Changing a minibinder against a bacterial mycothiol acetyltransferase

The target, mycothiol acetyltransferase: MSVVLFKRYRMERKLRWLPAVPDLPPGYFWVPWDRAVLPDHAEVHYRAFSQELDAQLFPSFADYCGCQLLLQNISTSPYFLPQATWLIACATECCGTVQCSSFVAGQGTIQNVGVVPAHRGKGLGKALVLQALHAFRQLGFHRAVLEVTAENTPAYQLYQSLGFRTVQTLYRAPSP

The starting 68-residue binder: DIMERFARALAEGNYAEMKSLFMQLYLAFRPSPADEDDGSPESRERKRRMQERLQIMQKAIREWLASQ

Co-folded model of the target and the binder:
Amino acid sequence: MSVVLFKRYRMERKLRWLPAVPDLPPGYFWVPWDRAVLPDHAEVHYRAFSQELDAQLFPSFADYCGCQLLLQNISTSPYFLPQATWLIACATECCGTVQCSSFVAGQGTIQNVGVVPAHRGKGLGKALVLQALHAFRQLGFHRAVLEVTAENTPAYQLYQSLGFRTVQTLYRAPSP
Amino acid sequence: DIMERFARALAEGNYAEMKSLFMQLYLAFRPSPADEDDGSPESRERKRRMQERLQIMQKAIREWLASQ
């Protein structure tokens, strides 16, 4: 069995000056974290990632039960930040998720940002990231961090446009 | 009426109640690709009105939080 390594960037951003969170396009609205919306986050995560490169790195992304377990693990962790975890929905479906934790004092981690393919290209990813960054600042944190697969060019470019900079390059094998 | 209860919570600055009322309406509405719409104008109008209520509530909550 061959082992494929995935090149990833660890990116960081200070929180002193942030752009405003943009208004969502007509028909979309924010849903705050609540345990009852865990299935919605899992559904969006599955639909956003199951056909994407990161589903090879994180096999749990490839099926709904894996995504549900992932969200259960994230949301029951003592590091979980419900205040920084958000869903975007519209009349017919849930459309986007951002999932956040704090593993280091004063620092917020964006663990996942996903937008369902049919809803991409409308600024939802930018809104999700900015919503999380504002929540980190309101919590008194001084820095945000994330990892992104280097070949995920749209995500990498989005984070750069929002003021993130690469501070480390990592190579990871797929999770078990 | 849930909107009247929400307006009262907003006037009182009761964030916990505002969020609770939003979640009650969202969970009753709960968008789903598998949710069958019978396609009638009445059904589509009902969904649009519920969505509008959710948008009004969320906008008000966000503005209230920004003012704190």

The site ran along the target's strand from Phe29 to Pro32 and the following loop to Asp40, taking in a neighboring patch at Ala91 to Glu93. The binder met it with helix 2, helix 3 and the loop between them. All structures and binding outcomes here are computer predictions, not measurements.

The first step, F22P in helix 2, was predicted to destabilize the complex severely. The binder's Phe22 had rested against target Phe29, Val31 and Pro32, whereas proline made no lasting contact. Losing the ring probably uncovered this hydrophobic patch, and proline may also have distorted the helix.

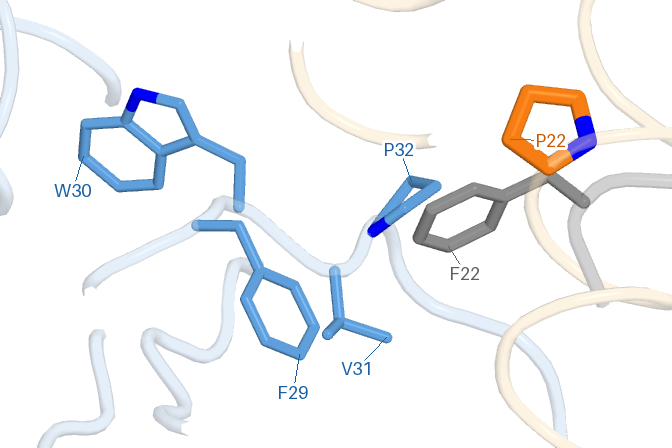
F22P beside target Phe29, Trp30, Val31 and Pro32, with the old side chain gray, the new one orange and target residues blue. These views use one predicted model apiece and draw its polar contacts as dashes; the text follows the consensus of the predictions, so the two can differ.

P31T, in the binder's loop, left predicted affinity about the same and was not kept. Proline had touched target Thr92 and Glu93, and threonine gave up both, suggesting that these contacts contributed little.

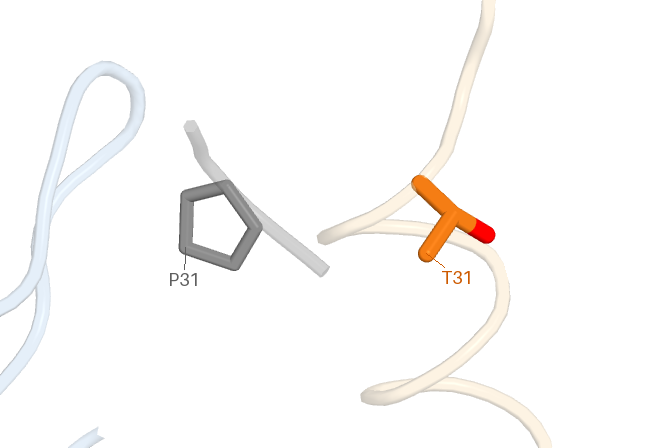
P31T, with the old binder overlaid on the new pose and no target residue near enough to draw.

F22S with the loop change R30Q came out far behind in the prediction. No reliable bound arrangement emerged. The pair removed both the aromatic ring and Arg30, which had formed a salt bridge with target Asp40 and a hydrogen bond to the Ala36 backbone, so their effects could not be separated.

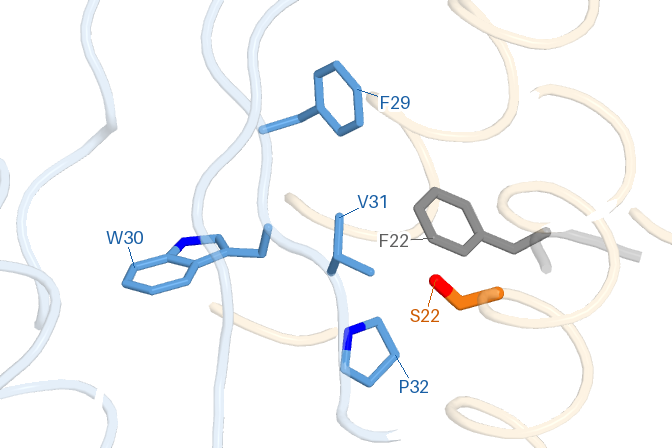
F22S near target Phe29, Trp30, Val31 and Pro32.

P31L with L54W in helix 3 was computed to be unfavorable. Leucine lost the proline's contacts, while tryptophan still lay against target Phe29. The binder gained contact with Trp86, but its Tyr26 and Arg30 lost their hydrogen bonds to Asp40 and Ala36, respectively. The bulky indole may have shifted the binder.

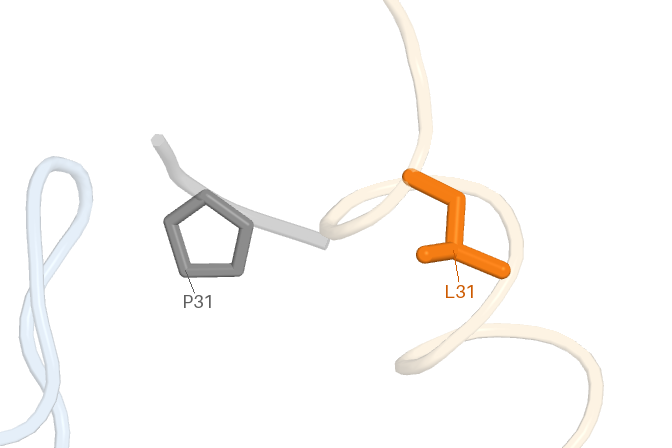
P31L, with the old binder overlaid on the new pose and no target residue within drawing range.

With K19L in helix 2 and F29T in the binder's loop, predicted affinity decreased. Lys19 had lain against target Pro32 and hydrogen bonded to the Trp33 backbone, and the binder's own Phe29 had touched Ala91. Neither replacement held on to the target, and either loss could have mattered.

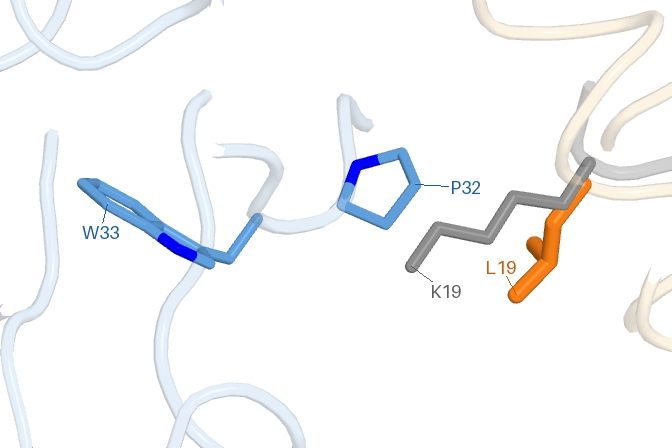
K19L beside target Pro32 and Trp33.

Y26F in helix 2 with Q51E in helix 3 was roughly neutral in the prediction and was set aside. Phenylalanine lost the hydrogen bond to target Asp40 but stayed against Phe29, Val31 and Val37, and added Ala89. Glutamate stayed by Phe29 and Ala91 but lost glutamine's hydrogen bond to the Gly27 backbone. Neither bond seemed essential, although gains could have masked losses.

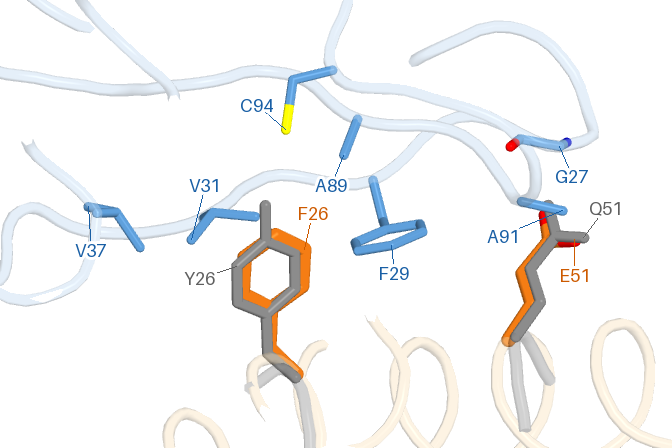
Y26F and Q51E among target Gly27, Phe29, Val31, Val37, Ala89 and Ala91.

R30A was computed to be strongly unfavorable. With this loop change alone, the binder could no longer be placed with confidence. Alanine has neither the charge to pair with target Asp40 nor a side-chain donor for the Ala36 backbone, which suggested that arginine anchored this end of the site.

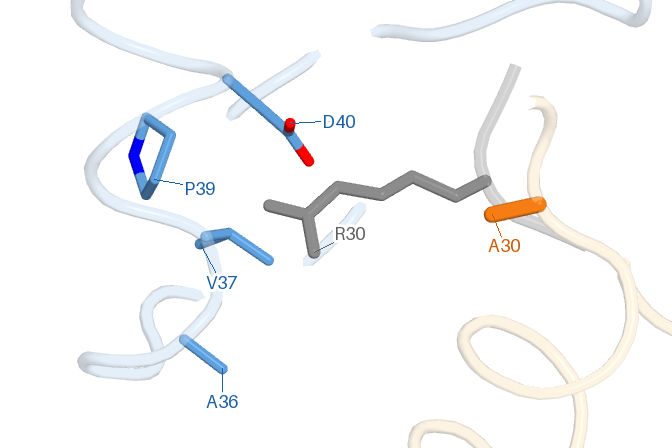
R30A overlaid on the earlier design's pose, near target Ala36, Val37, Pro39 and Asp40.

F22E with R62H in helix 3 came out behind in the prediction. Glutamate kept only target Pro32 from the ring's patch, and a carboxylate is a poor match for so greasy a surface. Histidine also lost the contact with Trp30 and the hydrogen bond to Gln131 that Arg62 had made, so both changes may have contributed.

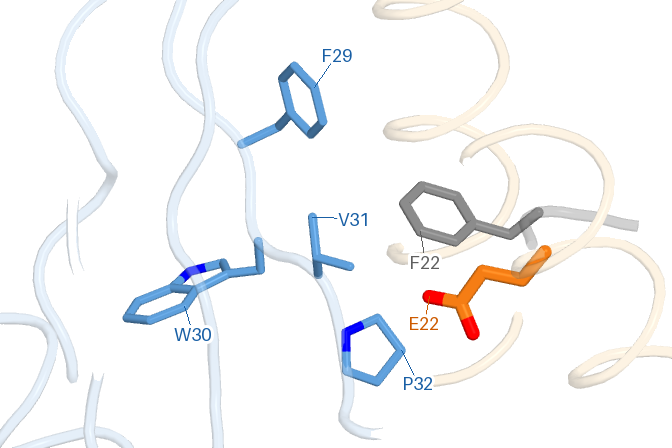
F22E near target Phe29, Trp30, Val31 and Pro32.

Q51H with L54M, both in helix 3, was predicted to stabilize the complex, and this design became the current lead. Histidine lay against target Phe29 and Ala91 without the hydrogen bond to Gly27, and methionine took over leucine's contact with Phe29. The binder's Ser32 gained a backbone-to-backbone hydrogen bond with Ala91. The new side chains may have let the loop settle better, but neither could be credited alone.

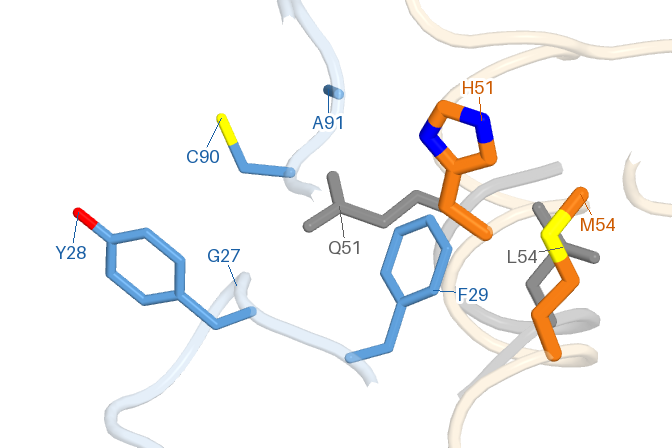
Q51H and L54M beside target Gly27, Tyr28, Phe29, Cys90 and Ala91.

Adding Q55L in helix 3 increased predicted affinity, and it too was carried forward. Gln55 had already lost its starting hydrogen bond to the target's Tyr28 backbone and touched only Phe29. Leucine covered both Gly27 and Phe29, and the binder's Gln58 now reached that ring too. A nonpolar side chain probably suited this aromatic surface better, even though Lys19 lost its bond to Trp33.

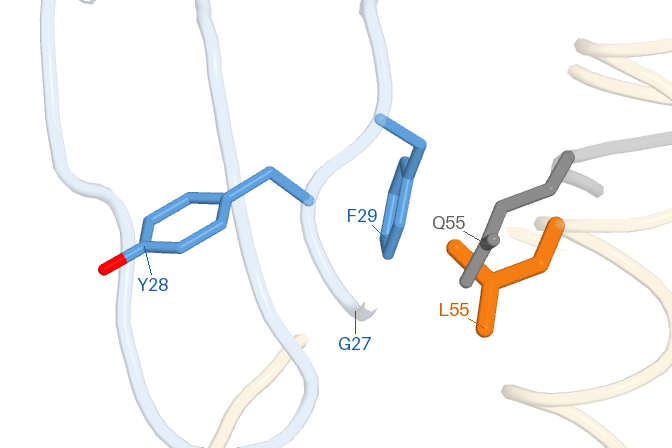
Q55L beside target Gly27, Tyr28 and Phe29.

F22N was computed to be unfavorable against the current lead. The small, polar asparagine did not engage target Phe29, Val31 or Pro32. The binder's Met23 and Phe29 picked up contacts nearby, but these apparently could not replace the ring.

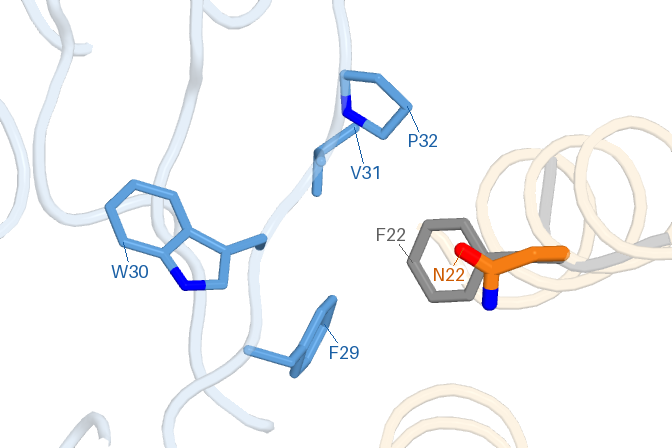
F22N near target Phe29, Trp30, Val31 and Pro32.

F22V with its helix 2 neighbor M23F sharply decreased predicted affinity. Valine fell short of the patch. The new phenylalanine kept methionine's contacts with target Val31 and Asp34 and added Ala36 and Val37, but lost Pro32, and the loop's backbone bond to Ala91 disappeared. Moving the ring one position along did not appear to compensate.

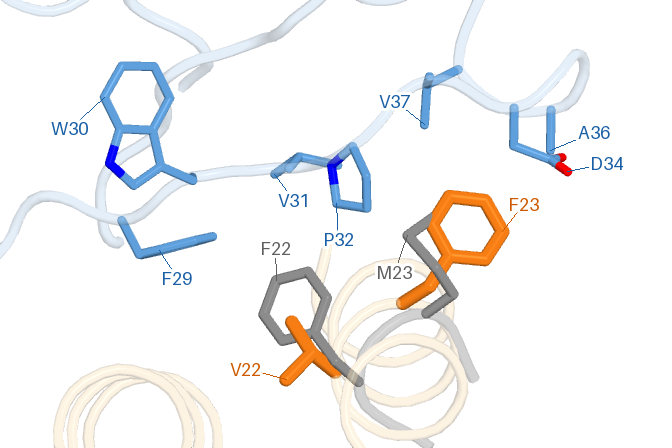
F22V and M23F along target Phe29 to Pro32, Asp34, Ala36 and Val37.

R62Q came out ahead in the prediction and joined the current lead. Like arginine, glutamine lay against target Trp30 and hydrogen bonded to Gln131, so positive charge seemed unnecessary here. The binder's Leu65 now reached Trp86, and Lys19 recovered its bond to Trp33. Perhaps the shorter side chain let helix 3 sit closer while keeping the contacts that histidine had lost.

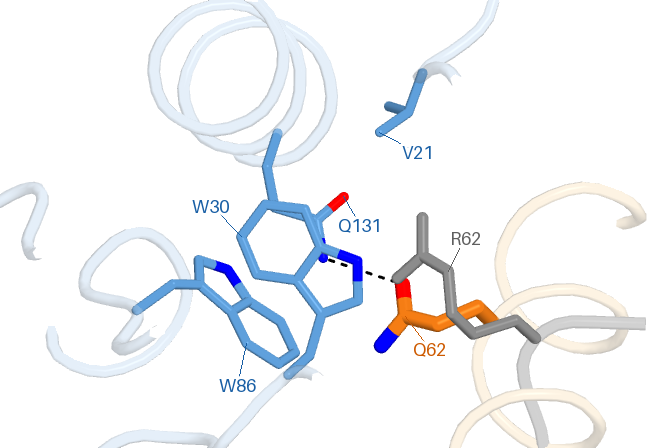
R62Q among target Val21, Trp30, Trp86 and Gln131.

M23I with the loop change S32I was predicted to destabilize the complex. Ile23 kept methionine's contacts with target Pro32 and Asp34, but Ile32 only grazed Thr92 and lost the backbone bond to Ala91. A branched side chain may have disfavored the loop shape that this bond needed, though neither change was tried alone.

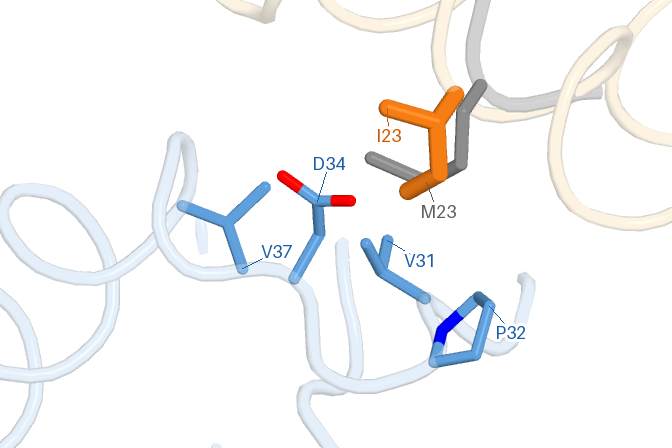
M23I beside target Val31, Pro32, Asp34 and Val37.

F22Y was computed to be unfavorable. Tyrosine hydrogen bonded to the target's Trp30 backbone and touched Trp30 and Pro32, but left Phe29 and Val31, while the binder's Lys19 lost its hold. Satisfying the hydroxyl apparently drew the ring away from its hydrophobic seat.

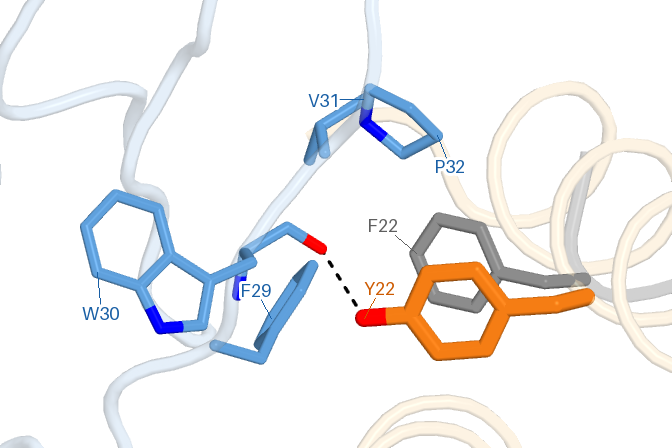
F22Y beside target Phe29, Trp30, Val31 and Pro32.

R30Y came out far behind in the prediction. As with alanine, no dependable placement was found. Tyrosine offers bulk and a hydrogen bond donor but no positive charge, again pointing to the importance of the salt bridge with target Asp40.

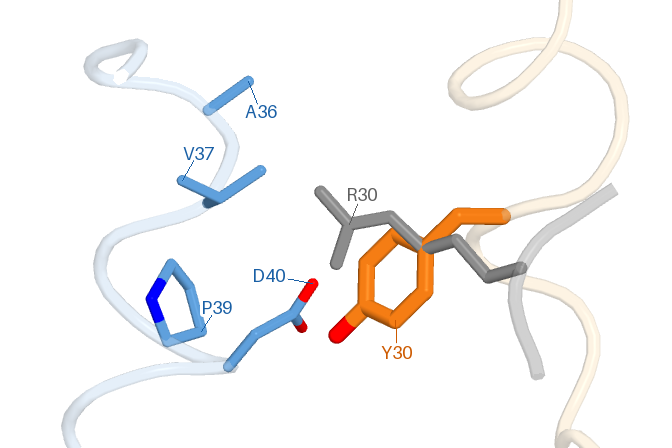
R30Y overlaid on the earlier design's pose, near target Ala36, Val37, Pro39 and Asp40.

The best design carried Q51H, L54M, Q55L and R62Q, all in helix 3. It had a confidently modelled interface and came out far ahead of the start in the prediction.

Its sequence: DIMERFARALAEGNYAEMKSLFMQLYLAFRPSPADEDDGSPESRERKRRMHERMLIMQKAIQEWLASQ

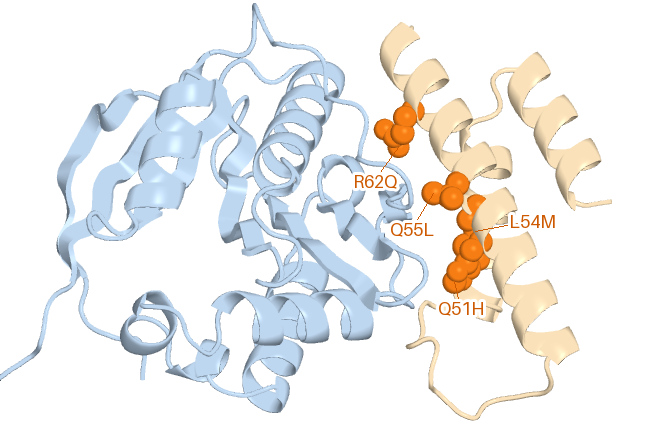
The final complex, with the target pale blue, the binder pale orange and the changed side chains as orange spheres.

For this target, the predictions favored keeping two binder anchors: Phe22 on the hydrophobic patch of Phe29, Val31 and Pro32, and Arg30 paired with Asp40. Every design that replaced either fell behind, even with tyrosine at 22. They also supported, less directly, keeping Lys19 near target Trp33, a ring at binder position 26, and Ser32 with its backbone against Ala91. Binder position 31 tolerated threonine.

Along helix 3, the predictions favored nonpolar cover for target Phe29, from Leu55 and from Met54 in combination with His51, and a neutral hydrogen bond partner, Gln62, for target Gln131. They argued against small, polar or charged residues at binder position 22 and against losing the arginine at 30. More tentatively, since these came in pairs, they disfavored tryptophan at 54 and isoleucine at 32.